# Binder side chains at the surface of an Hsp90 ATPase activator homologue

The target was a bacterial Activator of Hsp90 ATPase homologue 1/2-like C-terminal domain-containing protein.

Target sequence: MSAPTSPPPAQVTVSVSVLGSPDKAWHAFTDPGSIVEWNFASPDWCCPSAKNELREGGAFCYRMEARDGSFGFDFEGVFLELSFPTRIRYALGPDREVTVQFLQQGSTTLVSQSFIPESTHTLEQQKAGWQSILESYKKHVETAAAPRPSVH

Starting minibinder sequence: MSSGRRFSRREIRRIIRSFRREAPRYVRIFLSGYGVYGYHKPFSDEEILRSLLRHHLRKNGVRNEDQIEEVVDEYEDALIDRFRDVMEEGMR

The predicted pose of the binder on its target:
């Protein structure tokens, strides 16, 4: 039996299907005005501000706060790839890259995030948290963009 | 410069007792946001405890910032062991 090699950590993917085009999904995902509306996994938290240098090598910083005022921190990273409107890669710190993909499926866009999980929390906890954020994003996109009567 | 009256020793002890009762709720809220993002910015249990205790003092009407820091400094050692247990329980 050969010595164990360190296999690459398995990637995890979470996804949602949102009404609209990849362009719309991309804008809602990257626009600071939108991000402050959806970027939290729990109703006990909020995102009071968001800043994006939306370019390759640009930094982002989203302020996360508990709504009761008990705690807060900055969620920070760097954009690695910005291929409008289909693909984003970003880094959250050492050894944590995330790939976001926007795949058109007729009148909807499949938005997926793929990442290598952190060892501090269980895989199930990480998946559930990331999925909850994407569900908040979906709700925002579909609620904020609800059409006025008969725009067609 | 202080912007609020100082609370009595008895008033502070009552607030600290209520903090012990509320700590599981504060920890649940903390972990629901912080733990979700797969944390890469470490805070020690002491830093978390001190932040939550400051919040609790302010929530209970303590406005004198010098007194808040005195109380946080005074009570950290008395609270930290149980607080670590509450943190461990919340991570399960």
């Amino acid at each position: 039996m050969s010595a164990p090699t360190s296999p690459p950590p398995a990637q995890v993917t979470v996804s949602v299907s949102v009404l609209g085009s990849p362009d719309k999904a991309w804008h809602a995902f990257t626009d600071p005005g939108s991000i402050v509306e959806w970027n939290f996994a729990s109703p006990d938290w909020c995102c009071p501000s968001a800043k994006n240098e939306l370019r390759e090598g640009g930094a982002f910083c989203y302020r996360m706060e508990a709504r009761d005022g008990s705690f807060g921190f900055d969620f920070e990273g760097v954009f690695l790839e910005l291929s409008f409107p289909t693909r984003i890669r970003y880094a959250l710190g050492p050894d944590r890259e995330v790939t976001v993909q926007f795949l058109q499926q007729g009148s909807t866009t499949l938005v997926s995030q793929s990442f290598i999980p952190e060892s501090t929390h269980t895989l199930e906890q990480q998946k559930a948290g990331w999925q909850s954020i994407l569900e908040s994003y979906k709700k925002h996109v579909e609620t904020a963009a609800a059409p006025r009567p008969s725009v067609h | 410069m202080s912007s609020g009256r100082r609370f009595s020793r008895r008033e502070i002890r009552r607030i600290i007792r209520s903090f012990r009762r509320e700590a599981p709720r504060y920890v649940r809220i903390f972990l629901s946001g912080y733990g979700v993002y797969g944390y890469h910015k470490p805070f020690s249990d002491e830093e978390i405890l001190r932040s939550l205790l400051r919040h609790h003092l302010r929530k209970n009407g303590v406005r004198n910032e010098d007194q808040i820091e005195e109380v946080v400094d005074e009570y950290e050692d008395a609270l930290i062991d149980r607080f670590r247990d509450v943190m461990e329980e919340g991570m399960r």

All structures and binding effects described here were computed, and none was measured.

## The target's F71, F73 and neighboring loop

Round 1 tested F43G, which was predicted to be deleterious. In the binder's loop between helices 1 and 2, F43 had rested against target F71 and F73. Glycine kept neither contact, and binder S51 also lost its hold on target S70 and F71. Removing the ring probably left this aromatic surface poorly covered.

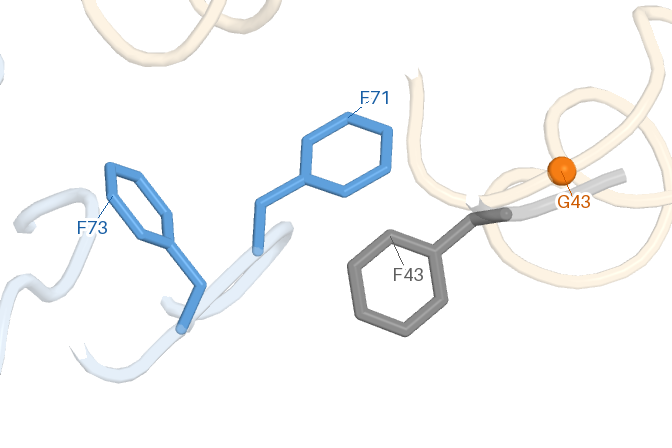
F43G beside target F71 and F73, with the old side chain gray, the new one orange and target residues blue. These views use one predicted model apiece and draw its polar contacts as dashes; a bond that most other predictions lack is treated as absent in the text.

In round 2, Y34F+S51F was also predicted to be deleterious. Binder position 34, in helix 1, traded target F73 for H121. In helix 2, F51 still touched target F71 but lacked the hydroxyl through which serine had hydrogen-bonded to the target's S70 backbone. Either change could have been responsible.

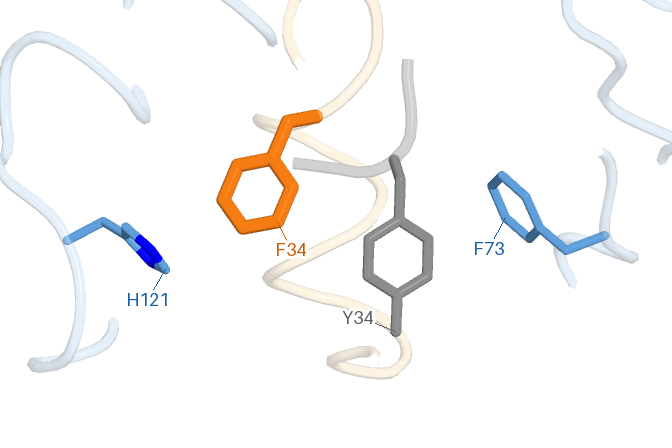
Y34F with target F73 and H121.

I29M, in round 3, had a deleterious predicted effect. Methionine kept this helix 1 position's contact with target D44 and backbone hydrogen bond to W45, and reached farther to A66 and D68. However, binder S51 and H55 lost their hydrogen bonds to the backbones of target S70 and D68, although H55 found one to G69. The longer side chain may have disturbed the fit of this target loop.

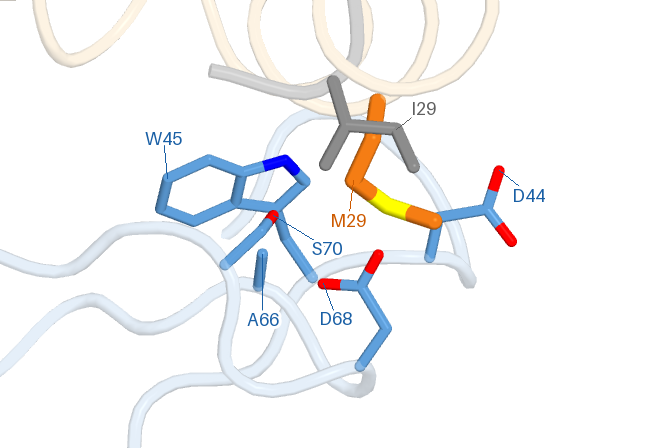
I29M among target D44, W45, A66, D68 and S70.

For H55R in round 4, the prediction was strongly deleterious. In helix 2, H55 had lain along target D68, G69 and S70. Arginine preserved the hydrogen bond to the D68 backbone but no longer nestled against that residue, and its charge brought no salt bridge. A compact ring may suit the loop better, though so small a contact difference hardly explains the size of the penalty.

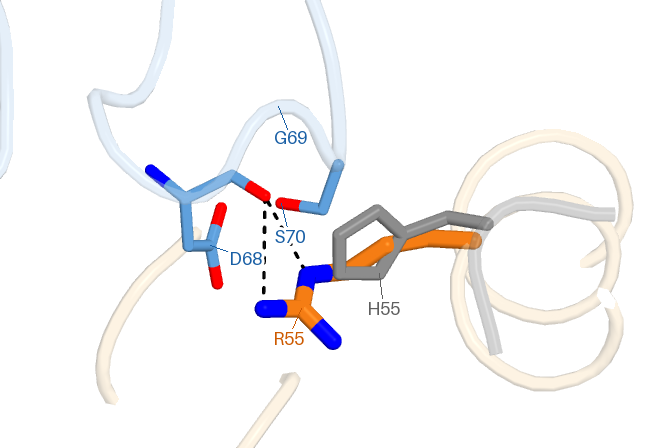
H55R beside target D68, G69 and S70.

## Along the binder's first helix

The starting design was still the current lead in round 5, when Y26F+Y34W was predicted to be deleterious. Binder position 26 lost a faint contact with target D68, while W34 left target F73 for H121 and Q125. The larger ring may not have fitted the tyrosine's site, but its effect was not isolated.

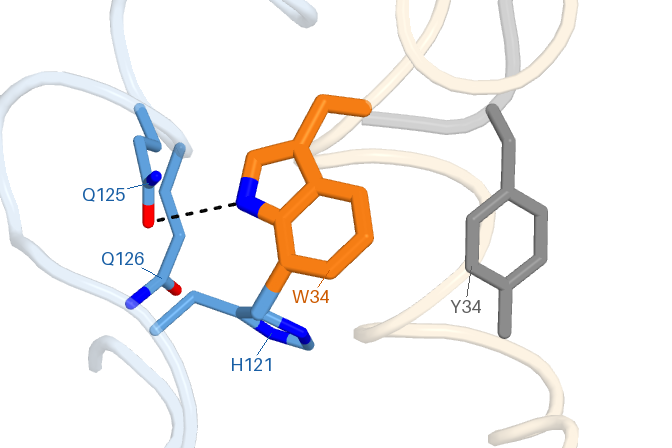
Y34W with target H121, Q125 and Q126, the old binder laid onto the new pose.

Round 6 tried Y26A, with a neutral prediction. Tyrosine had only grazed target D68, and alanine made no lasting contact, so this ring apparently contributed little. The current lead kept Y26.

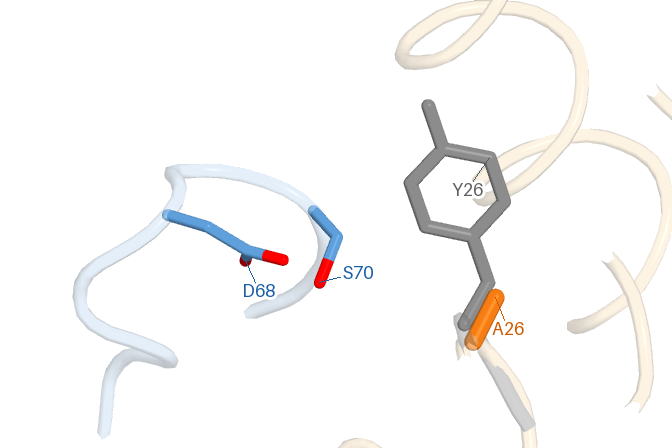
Y26A near target D68 and S70.

The round 7 pair, F30Y+L52E, was predicted to be deleterious. Binder Y30 met target F71 just as phenylalanine had. In helix 2, E52 only brushed target S70, where leucine had sat firmly, and binder S51 lost its hydrogen bond to that residue. Both changes put polar groups at nonpolar contacts, a plausible cost that could not be divided between them.

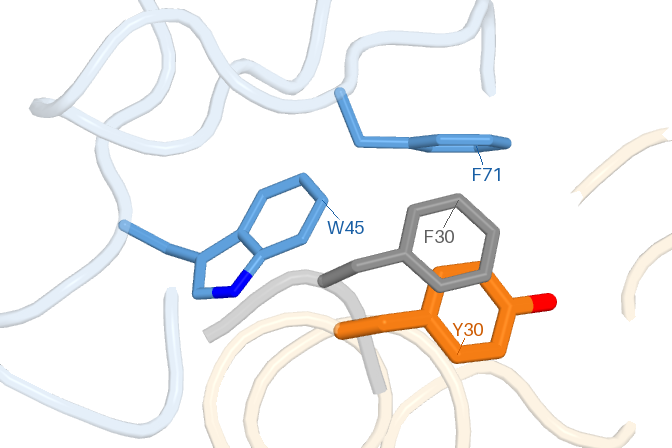
F30Y beside target W45 and F71.

G35Y+H40S came out neutral in the round 8 prediction and was not retained. Binder Y35 leaned on target H121 and Q125, where glycine had hardly reached H121. In the binder's loop, S40 remained as marginal as histidine near target L92 and R96. The added aromatic contact brought the pair no net gain.

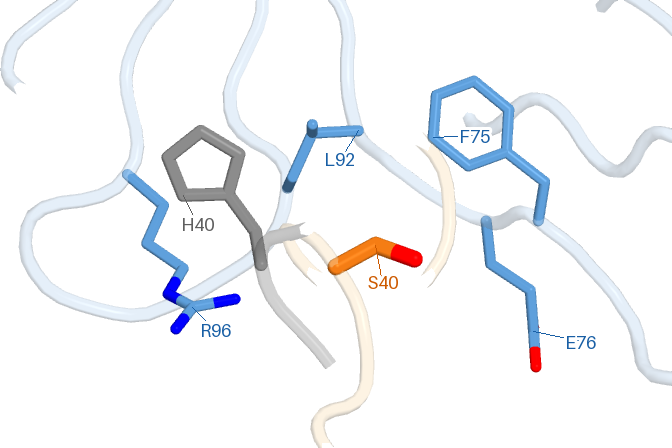
H40S near target F75, E76, L92 and R96, the old binder laid onto the new pose.

In round 9, I29G was predicted to be strongly deleterious. The backbone hydrogen bond to target W45 survived, but the side-chain contact with D44 vanished, and glycine also tends to destabilize helices. Together with I29M, this suggested that the site needed nonpolar bulk of a particular shape.

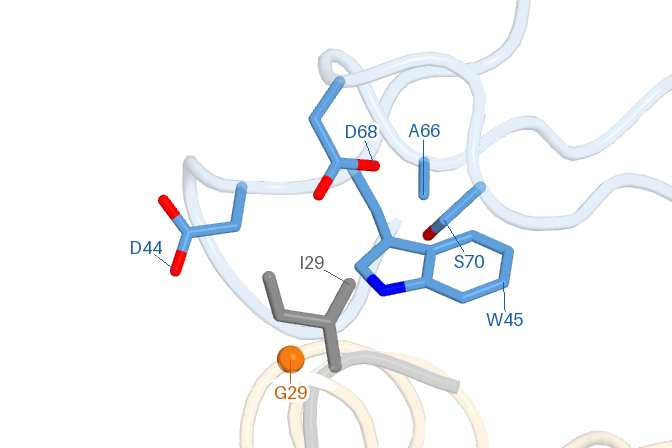
I29G among target D44, W45, A66, D68 and S70.

## The binder's loop after helix 1

Round 10 combined G38Q+S51T and was predicted to be beneficial. In the binder's loop, G38 had hydrogen-bonded through its backbone to target R96, whereas Q38 lay against H121. T51 stayed on target F71 but gave up serine's hydrogen bond to S70. Meanwhile, binder H40 gained hydrogen bonds to the backbones of target E76 and L92, and binder H55 gained one to G69. The loop may have settled more favorably, and threonine's methyl group may have suited F71, but neither change was tested alone. Both entered the current lead.

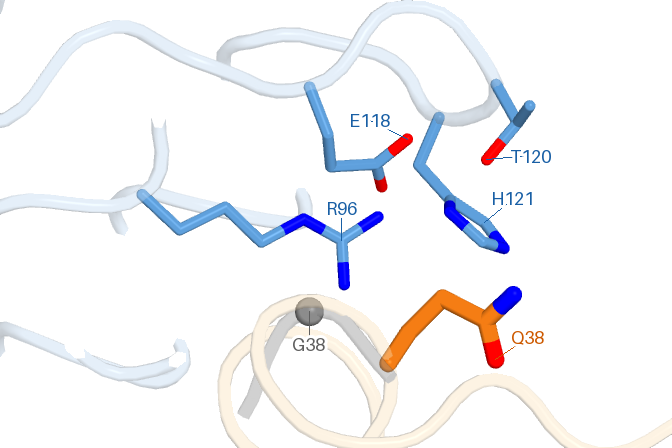
G38Q with target R96, E118, T120 and H121.

Y39P, added in round 11, was likewise predicted to be beneficial. Binder Y39 had touched target L92, R96, F115, E118 and W130, with hydrogen bonds to R96 and the I116 backbone. Proline exchanged all of this for contact with F73. Nearby, binder V36 lost target W130 but gained A41, and binder Y37 drew against target N39 and hydrogen-bonded to its backbone. Proline restricts the backbone, so it may have held the loop in a shape that seated its neighbors better. It joined the current lead, showing that a residue with many contacts can still be worth replacing.

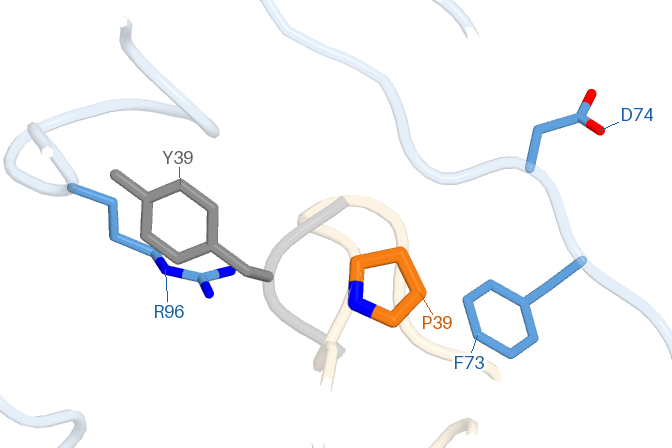
Y39P near target F73, D74 and R96, the old binder laid onto the new pose.

A deleterious prediction followed for Q38L+K41Q in round 12. By then, binder Q38 touched target E118 and formed hydrogen bonds to H121 and, through its backbone, R96. Leucine lost these and turned to F73, and binder Y37 lost its own bond to R96. Binder position 41 had no stable contact in either form. Losing glutamine's polar interactions was the likelier cause, although an indirect effect of K41Q remained possible.

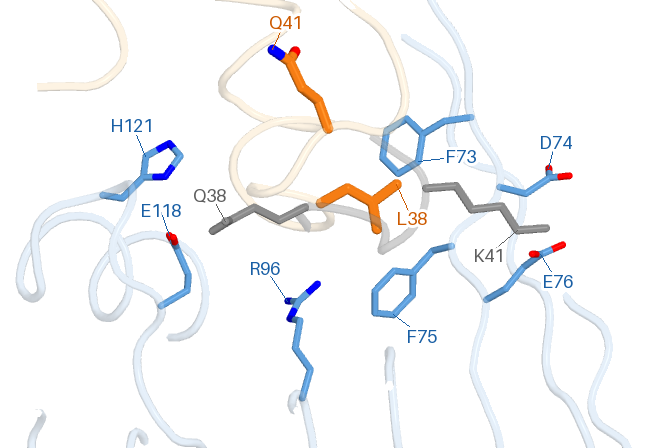
Q38L and K41Q with target F73, D74, F75, E76, R96, E118 and H121.

## The binder's helices and the target's nonpolar surface

Round 13 brought Y34I, predicted to be strongly deleterious. Isoleucine touched target F71 as well as the tyrosine's partner, F73. Yet binder Q38 lost its hydrogen bond to target H121, and binder P39 came away from F73. A branched aliphatic side chain apparently supported the adjoining loop less well than tyrosine.

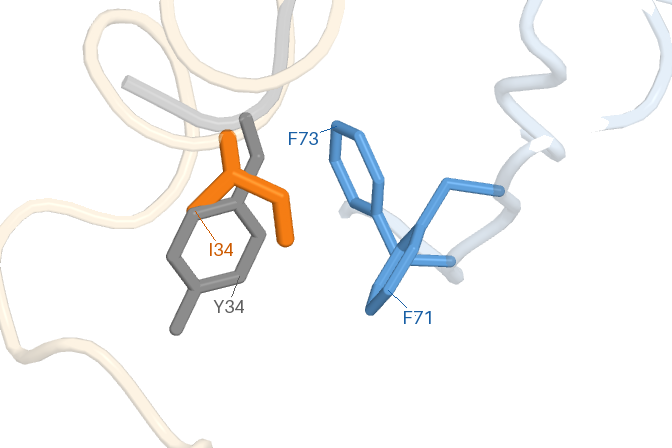
Y34I against target F71 and F73.

The predicted effect of V36I in round 14 was neutral. This helix 1 position kept target A41 and G129 while exchanging I133 for Q125. Binder Q38 and M91 lost hydrogen bonds to target H121 and Q125, respectively, and binder H55 gained one to G69. The extra carbon seemed tolerated, but V36 stayed in the current lead.

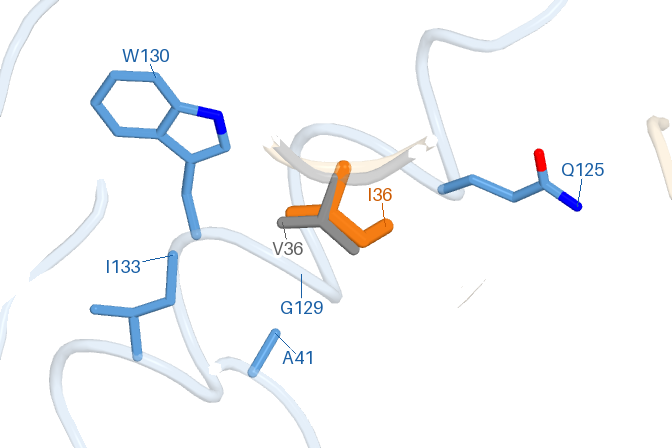
V36I among target A41, Q125, G129, W130 and I133.

In round 15, F30Y+R92Q was predicted to be deleterious. Binder Y30 again maintained contact with target F71, and the binder's terminal residue lost a fleeting touch with target Q125. Binder H55 even gained hydrogen bonds, so the contacts did not explain the decline. Both deleterious pairs containing F30Y cast suspicion on its hydroxyl, without isolating it.

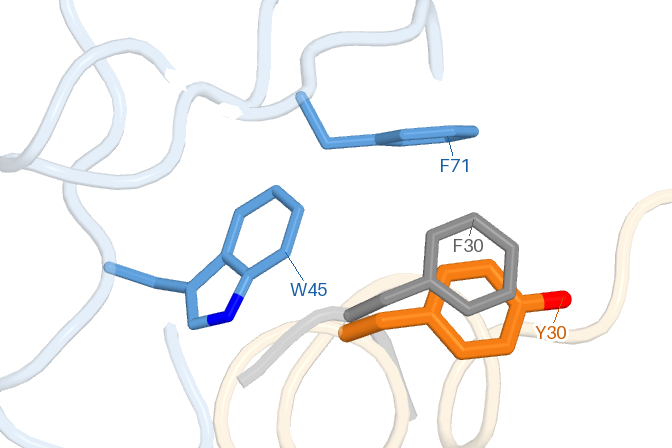
F30Y next to target W45 and F71.

Tested alone in round 16, Y34F had a deleterious predicted effect. Phenylalanine retained target F73 and added F71. The missing hydroxyl had shown no hydrogen bond to the target, leaving its role unexplained. Still, every design that replaced binder Y34 had fared worse, whether the substitute was aromatic or aliphatic.

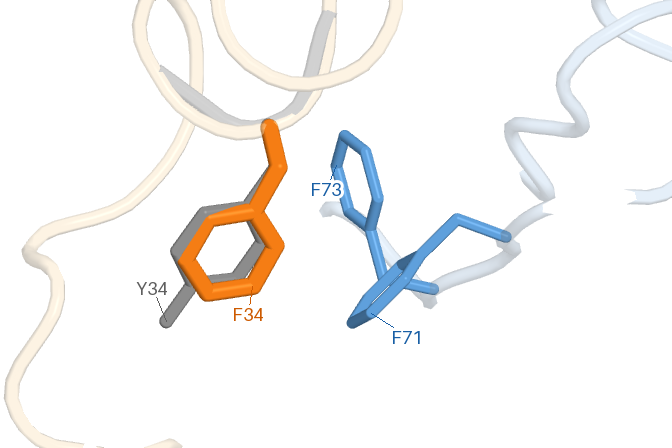
Y34F against target F71 and F73.

I29F+Y37E, in round 17, was predicted to be strongly deleterious. Binder F29 kept target D44 and the backbone bond to W45, but shifted its side-chain contact from W45 to D68. Binder Y37 had nestled among target N39, F40, M64, F73, F75 and I133, hydrogen-bonding to N39, F40 and R96. Glutamate merely skimmed F75, and neighboring Q38 lost target E118 and H121. Replacing a ring with a charge in this largely nonpolar pocket probably did much of the damage, though I29F may have contributed.

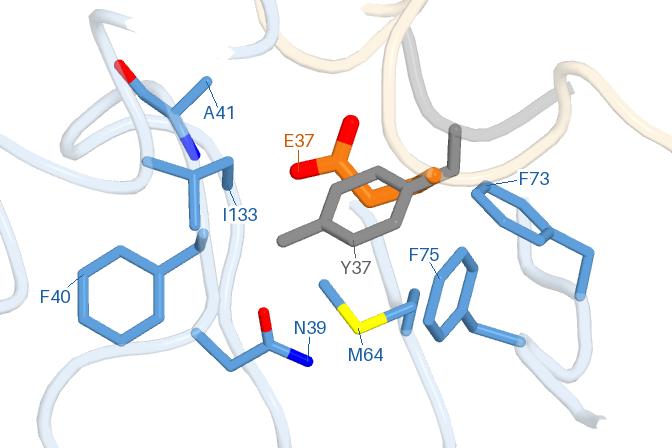
Y37E among target N39, F40, A41, M64, F73, F75 and I133.

Round 18 tested I48M, and the prediction was deleterious. In helix 2, I48 had pressed against target F71, which methionine scarcely reached. Binder Y34 picked up contact with that ring, evidently without compensating. The shorter, branched isoleucine probably fitted more snugly.

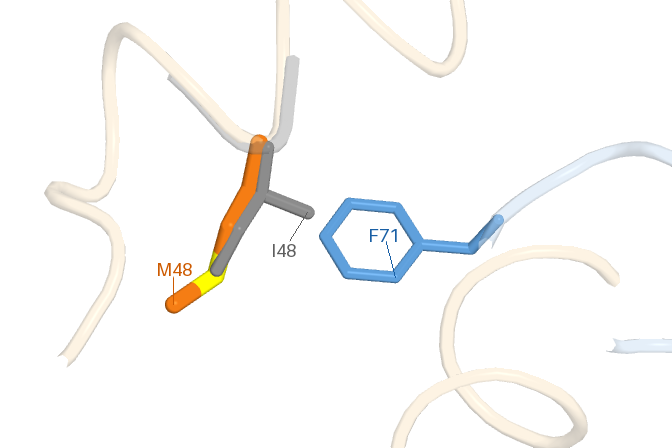
I48M beside target F71.

## The interface as a whole

The best design was the round 11 lead, carrying G38Q+Y39P+S51T. Its predicted binding was far better than that of the starting design, and its interface was modelled with confidence.

Final sequence: MSSGRRFSRREIRRIIRSFRREAPRYVRIFLSGYGVYQPHKPFSDEEILRTLLRHHLRKNGVRNEDQIEEVVDEYEDALIDRFRDVMEEGMR

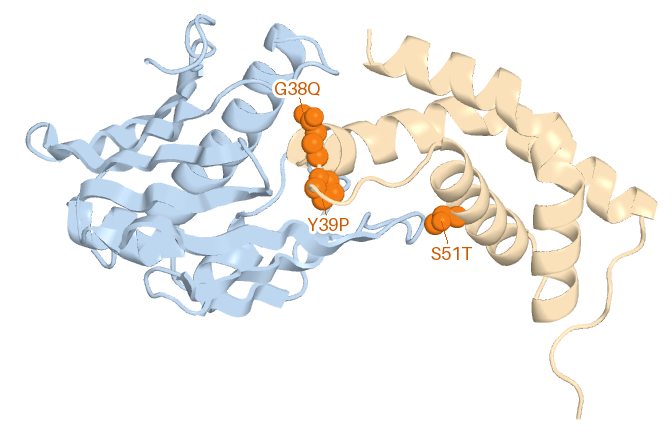
The final complex, with the target pale blue, the binder pale orange and side chains that differ from the start as orange spheres.

The predictions favored close nonpolar coverage of the target's aromatic surface, with binder F30, F43, I48 and T51 around target F71, and binder Y34 and P39 on target F73. Binder Y37 filled the neighboring pocket, its ring and hydrogen bonds matching a mostly nonpolar site with polar edges. Binder position 29 favored isoleucine against target D44 and W45, while position 36 accepted valine or isoleucine.

Around this core, the favored design placed binder Q38 by target E118 and H121, and binder L52 and H55 by target S70. Binder R25 and R28 formed salt bridges with target D68 and D44, and binder S32 hydrogen-bonded to target S42 and W45, although these positions were never varied.

The predictions argued against glycine at binder positions 29 or 43, methionine at 29 or 48, arginine at 55, and the tested replacements for Y34. Less certainly, because they came in pairs, they disfavored tyrosine at 30, leucine at 38 and glutamate at 37 or 52. Overall, they favored well-fitted side chains and a constrained loop over simply adding contacts.